Designing a minibinder for a YdhG-like domain from Dyadobacter

The site on this YdhG-like domain-containing protein from Dyadobacter posed a mixed chemical problem. Its strands and loops carried aromatic rings and methionines among many lysines and arginines, so a binder had to cover nonpolar surface while accommodating long, charged side chains. All structures and binding outcomes here were computed, and none was measured.

Target sequence: MRDIDRYFMEKPEPARSCLVALRHLILSFDPQIREDWQYKMPFYKLGPKRLCYLWTEKKAGTPYLGIVDGYLLDHPLLLAEKRSRMKILLINPAEDLPLETIHEILEKARANLRIQ

Starting binder, 92 residues: GVVEELKRAVRKQKRLVRQVQRGEISDEEFVELGSELGEEAAEIFEEYQKAGTGSEEEYIAAQNLFMEVLELPFTQEDVSEPRMAAKAAANQ

Predicted starting complex, target first:
Amino acid sequence: MRDIDRYFMEKPEPARSCLVALRHLILSFDPQIREDWQYKMPFYKLGPKRLCYLWTEKKAGTPYLGIVDGYLLDHPLLLAEKRSRMKILLINPAEDLPLETIHEILEKARANLRIQ
Amino acid sequence: GVVEELKRAVRKQKRLVRQVQRGEISDEEFVELGSELGEEAAEIFEEYQKAGTGSEEEYIAAQNLFMEVLELPFTQEDVSEPRMAAKAAANQ
């Protein structure tokens, strides 16, 4: 079993189902996205560039979508907190994914990679 | 503990930033060494998570330090602009 598959399988519910759904949503967003296992986290890349990653915040394990070049992107729900480069979108695992918000953020993040 | 280990990793990352800014290492060396440091920090944090023994405050501190290590060394393109590396370090 690959380490990335174990990562998703070992998460407790409800975070597991949420992270699996996010995984599929990201991969379906752009057929050129490739999934990679780095720093014990799933990263999503367009060519050599890292678009986003999936992780959890705090001991409670709140799932989130991380935007690698978040400093280039402003969105009301995208949080920097103490991060200098990256920003995160916290996901409530008890609710349906905010599909429009995620799509909007991914579109902006992808556009920023092309400018770089 | 975990916080002290990850603080060491942050200090190493700051040293790498200074070295690339001074031209003491190449952009390629910076990315390679930064990636190795990031994987080391990830291992430290994973071991901490598996032990399950820390307070919420300690967990948040450790997680923030781990993410601080990762802020710079993600791609060779990210380091080919020294301004990017310096900007990330300056927010420290």
């Amino acid at each position: 079993m690959r380490d990335i598959d174990r990562y998703f399988m070992e998460k407790p519910e409800p975070a597991r189902s949420c992270l699996v759904a996010l995984r599929h949503l990201i991969l379906s967003f752009d057929p050129q996205i490739r999934e990679d296992w780095q720093y014990k986290m799933p990263f999503y890349k367009l060519g050599p560039k890292r678009l986003c990653y999936l992780w959890t915040e705090k001991k409670a394990g709140t799932p989130y979508l991380g935007i690698v070049d978040g400093y280039l992107l402003d969105h009301p729900l995208l949080l920097a907190e103490k991060r200098s480069r990256m920003k995160i979108l916290l996901i409530n695992p008890a609710e349906d994914l905010p599909l429009e918000t995620i799509h909007e953020i991914l579109e902006k993040a992808r556009a920023n990679l092309r400018i770089q | 503990g975990v916080v002290e280990e990850l603080k060491r990793a942050v200090r190493k990352q700051k040293r790498l930033v200074r070295q690339v800014q001074r031209g003491e290492i190449s952009d390629e060396e910076f990315v390679e060494l930064g990636s190795e440091l990031g994987e080391e920090a990830a291992e430290i944090f994973e071991e901490y998570q598996k032990a399950g023994t820390g307070s919420e405050e300690e967990y948040i501190a450790a997680q923030n330090l781990f993410m601080e290590v990762l802020e710079l060394p993600f791609t060779q393109e990210d380091v080919s602009e020294p301004r990017m590396a310096a900007k990330a370090a300056a927010n420290q």

Each candidate was made from and compared with the reference, the best design so far, initially the starting binder. Residues belong to the binder unless marked as the target's.

1. I60E, in helix 3, was predicted to be neutral and was not kept. Glutamate lay against target K58 as isoleucine had, but the opposite charges formed no salt bridge.

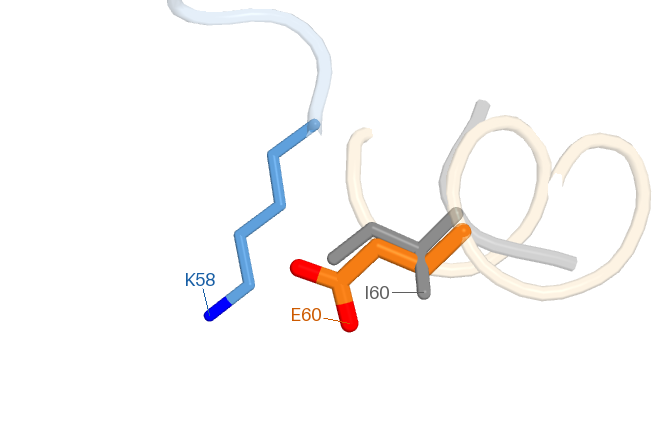
I60E beside target K58, with the old side chain gray, the new one orange and the target residue blue. In every panel, a dashed line is a polar contact in that particular model; the text goes by what most predictions agree on, which may be fewer bonds.

2. L72S left predicted affinity about the same, and the reference stood. This helix 3 leucine only grazed target R85, while serine made no lasting contact. M67 also lost its packing against target M86, at little apparent cost.

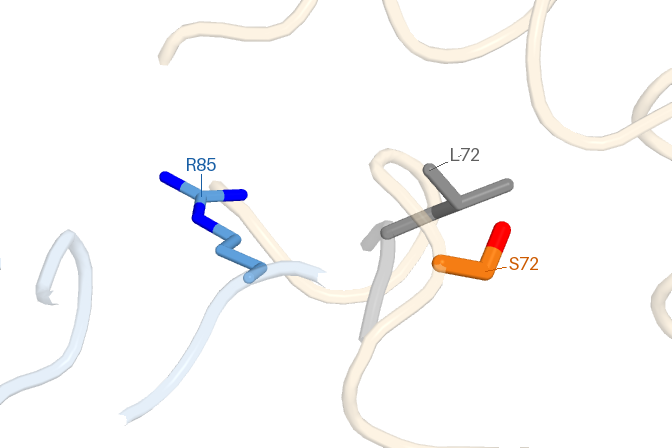
L72S with target R85.

3. S35V, in helix 2, was expected to reduce affinity and was dropped. Both residues merely brushed target Y39. Elsewhere, P73 and E77 gained contacts with target Y39, and E77 with target R50, while E71 came off target R83. Losing the hydroxyl or putting a beta-branched residue in a helix may have mattered, but the contacts gave no clear cause.

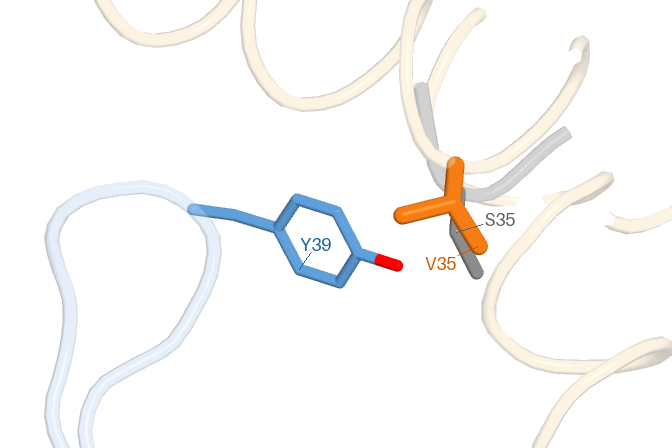
S35V with target Y39.

4. E43Q made little difference to predicted binding and was not retained. On helix 2, packing and a salt bridge with target K40 gave way to a hydrogen bond. A neutral partner may have sufficed because E46 also paired with that lysine.

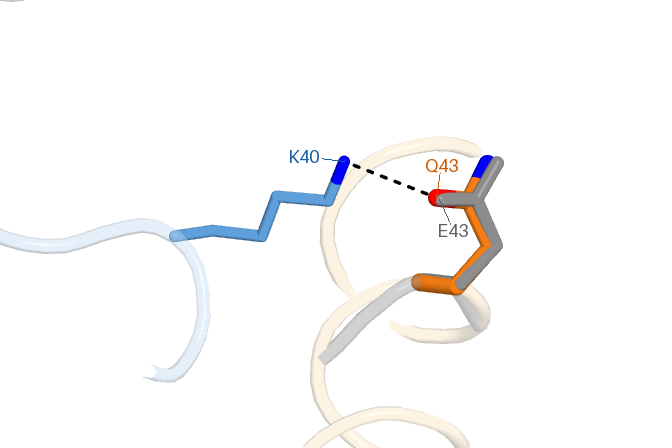
E43Q with target K40.

5. With E39R, predicted affinity decreased, so glutamate stayed. Both side chains rested on target Y39 from helix 2, but only glutamate hydrogen-bonded to its backbone. Arginine's side chain cannot accept such a bond, and its positive charge probably suited this basic surface poorly.

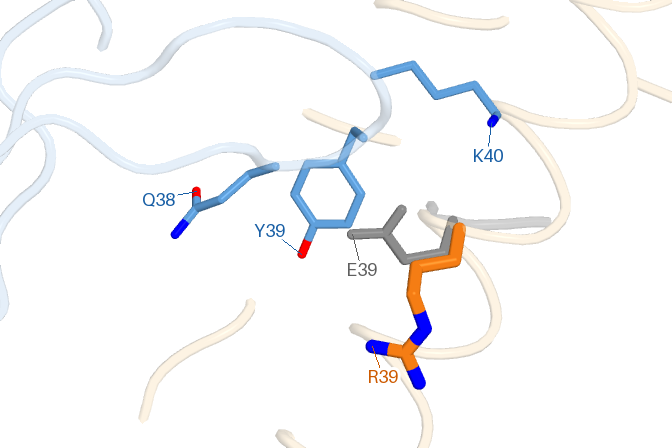
E39R with target Q38, Y39 and K40.

6. A42K was predicted to impair binding severely and was rejected. The small helix 2 alanine had nestled against target Y39 and K40. With lysine, the binder adopted a different pose, placing the new charge near target R50, itself positive. The original spot likely could not accommodate a long cationic side chain.

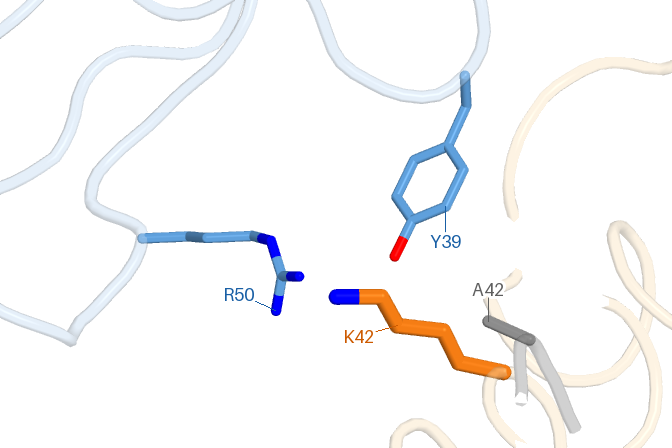
A42K with target Y39 and R50, the old binder overlaid on the new pose.

7. L72F was predicted to be neutral, leaving the reference unchanged. Phenylalanine skimmed target R85 just as leucine had. Together with the serine result, this suggested a permissive position at the rim.

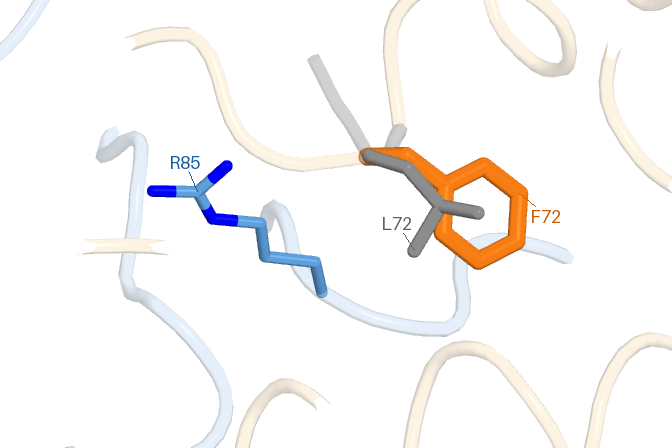
L72F with target R85.

8. Predicted affinity fell sharply with Y59K, which was discarded. The helix 3 tyrosine had lain against target K58 and K59, whereas lysine retained only the first. G54 lost its backbone hydrogen bond to target K59, and I60 its packing on target K58, although Q63 gained some there. An aromatic ring can cover lysine's hydrocarbon stem without charge repulsion, a plausible advantage here.

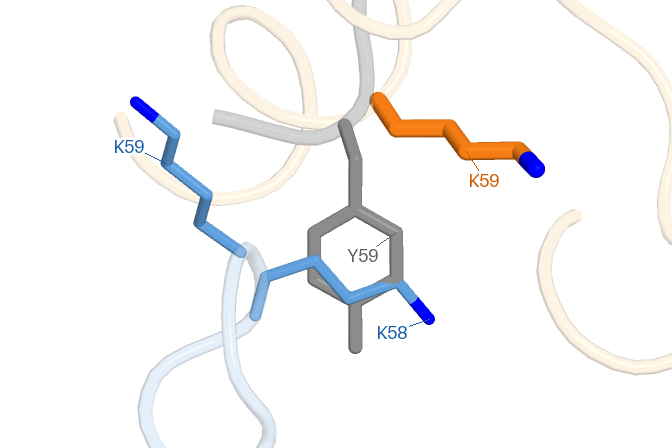
Y59K with target K58 and K59.

9. S55R had no appreciable effect on predicted affinity and was set aside. This loop serine had only glancing contact with target K59, and arginine found no steady partner. F74 packing against target R50 and the D78 salt bridge to target R85 disappeared without evident penalty.

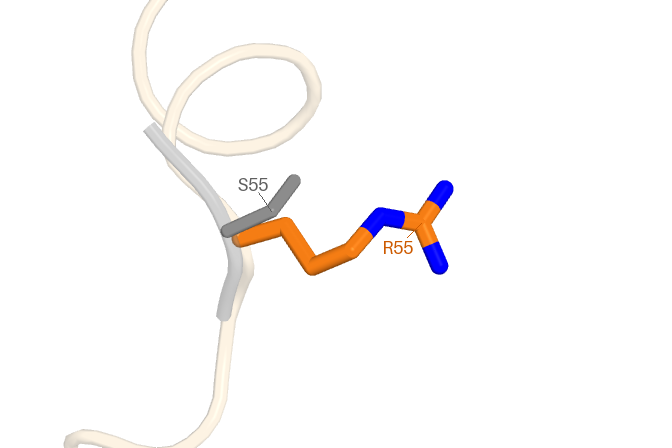
S55R, with no target residue near enough to draw.

10. F74W was expected to leave affinity much as it was, and was not adopted. From helix 3, phenylalanine had contacted target Y39, F43, R50, V68 and M86, and its backbone had hydrogen-bonded to target R50. The bulkier tryptophan only brushed target Y39, R50 and R85. A new hydrogen bond from binder R83 to target Y71 may have compensated, but the contacts did not really explain the tolerance.

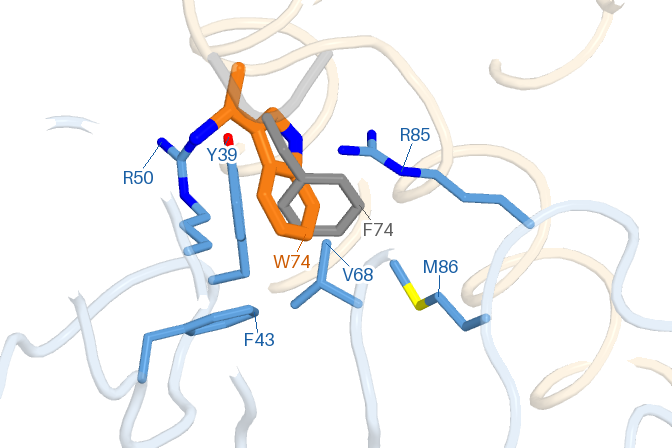
F74W with target Y39, F43, R50, V68, R85 and M86.

11. F66L was predicted to weaken binding greatly, so phenylalanine remained. Its ring had extended from helix 3 onto target M41 and W55, and with leucine the binder could not be placed reliably. This reference apparently depended on that broad nonpolar contact.

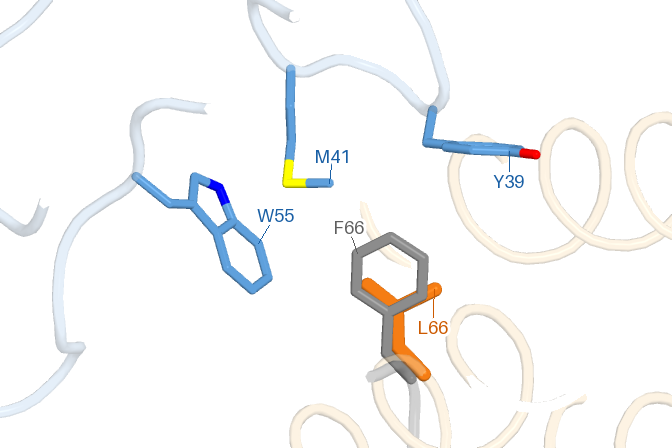
F66L with target Y39, M41 and W55.

12. F66N was predicted to be strongly deleterious and was rejected. Again no dependable binding arrangement emerged. Small, polar asparagine was presumably a poor replacement for a ring covering target M41 and W55.

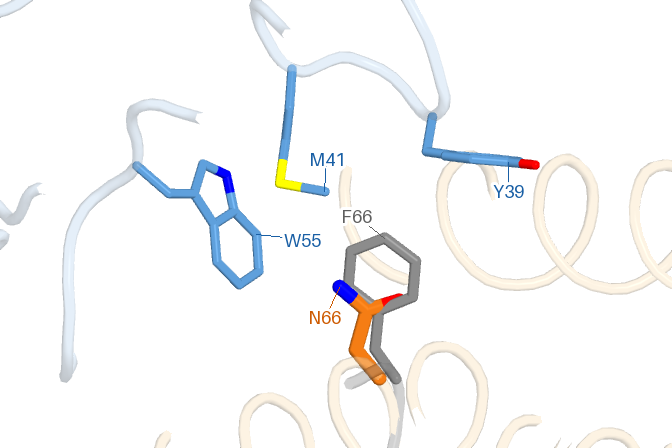
F66N with target Y39, M41 and W55, the variant overlaid on the earlier pose.

13. Q13M was expected to enhance affinity, and this candidate became the reference. Neither residue at this helix 1 position touched the target consistently, so contacts did not explain the gain. An effect on the binder's own fold was one possibility.

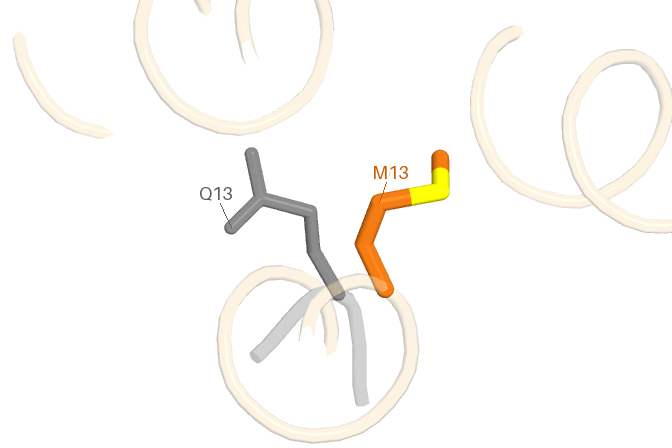
Q13M, with no target residue near enough to draw.

14. E81D was predicted to be neutral against the new reference and was not kept. The shorter helix 3 side chain gave up a salt bridge with target K49 and just reached target Q116, while D78 came near the like-charged target D69. That bridge seemed dispensable.

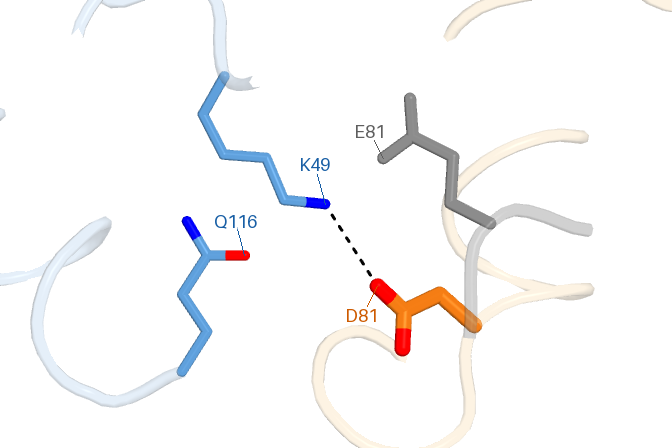
E81D with target K49 and Q116, the old binder overlaid on the new pose.

15. Q63L caused a large drop in predicted affinity and was discarded. Leucine preserved this helix 3 position's packing on target W55 but could not reproduce glutamine's hydrogen bonds to the backbone of target T56 and K58. G54 and Y59 also lost contact with target K59, and F66 with target M41. The amide probably held this region in register.

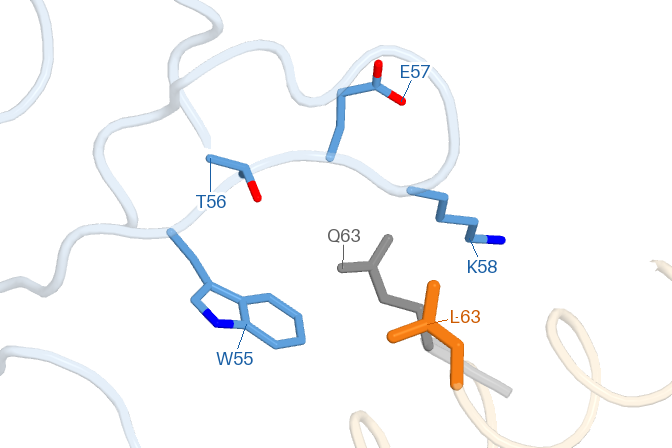
Q63L with target W55, T56, E57 and K58.

16. P73Y was predicted to strengthen binding and joined Q13M in the reference. Proline had made no steady target contact, while tyrosine lightly touched target Y39 and R50. S35 gained a hydrogen bond to target Y39, although D78 approached the negative target D69. The benefit may have come from the added contacts or from relieving helix 3 of a proline.

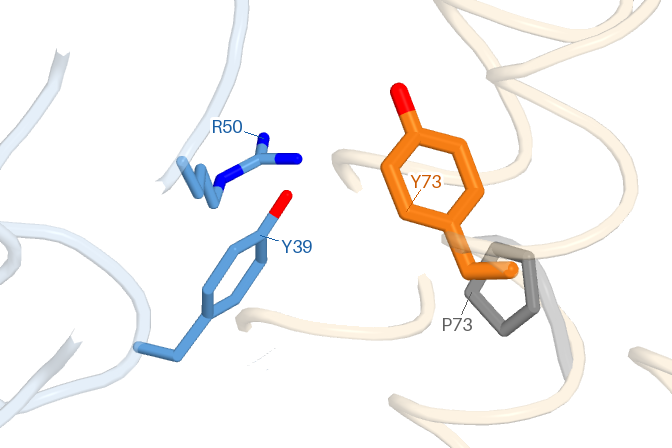
P73Y with target Y39 and R50.

17. E71R was expected to reduce affinity drastically and was rejected. From helix 3, glutamate had fitted against the target loop from R83 to M86, hydrogen-bonding to the backbone of target S84, R85 and M86 and to that serine's side chain. Arginine yielded no trustworthy pose, probably because it replaced a hydrogen-bond acceptor with a bulky cationic donor beside target arginines.

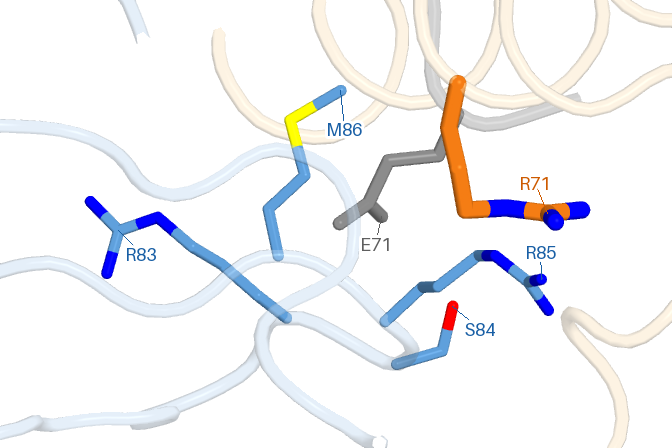
E71R with target R83, S84, R85 and M86.

18. F66L, now made alongside M13 and Y73, was predicted to be neutral, and the reference stood. Leucine kept contact with target W55 but not target M41. F74 gained a backbone hydrogen bond to target R85, while S35 lost its bond to target Y39. The contrast with candidate 11 suggested that the improved binder relied less on this ring, though neither retained substitution could be credited alone.

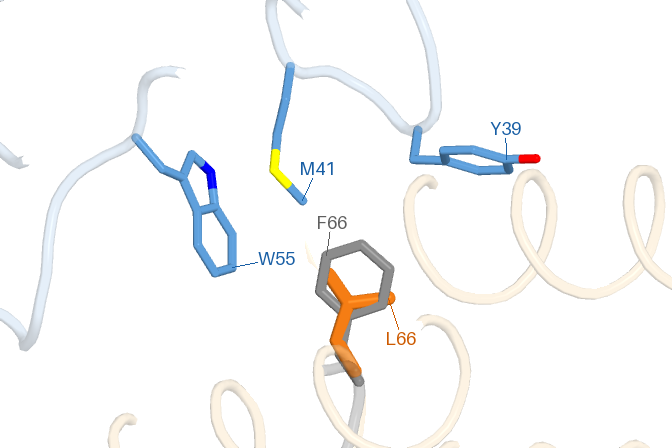
F66L with target Y39, M41 and W55.

The best design was candidate 16, carrying Q13M+P73Y, with predicted binding far better than that of the starting binder.

Final sequence: GVVEELKRAVRKMKRLVRQVQRGEISDEEFVELGSELGEEAAEIFEEYQKAGTGSEEEYIAAQNLFMEVLELYFTQEDVSEPRMAAKAAANQ

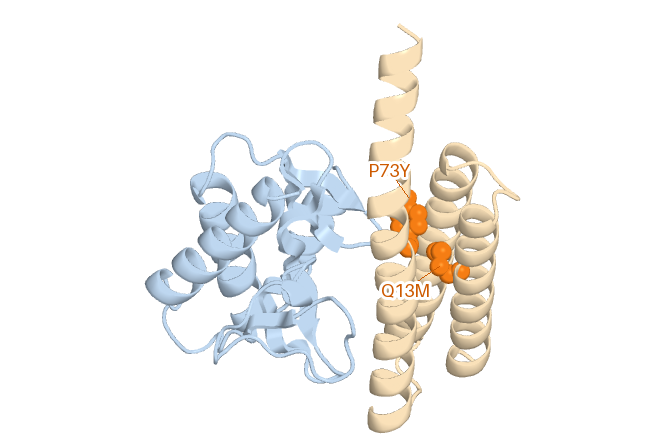
The final complex, with the target pale blue, the binder pale orange and the Q13M+P73Y side chains as orange spheres.

Overall, the predictions favored polar side chains that hydrogen-bond to the target's backbone: E71 at the target S84 to M86 loop, Q63 at target T56 and K58, and E39 at target Y39. Around these, they favored a small residue at 42, tyrosine at 59 against the target's lysines, and serine over valine at 35. Position 66 called for a hydrophobe on target W55, with phenylalanine the safer choice and leucine tolerated only in the improved background. M13 and Y73 were predicted to be beneficial despite little or no direct contact.

Positions 43, 55, 60, 72, 74 and 81 tolerated the substitutions tried, even the extensively packed F74. The predictions argued against positive charge at 39, 42, 59 or 71, and against trading the backbone hydrogen bonds of Q63 for nonpolar packing alone.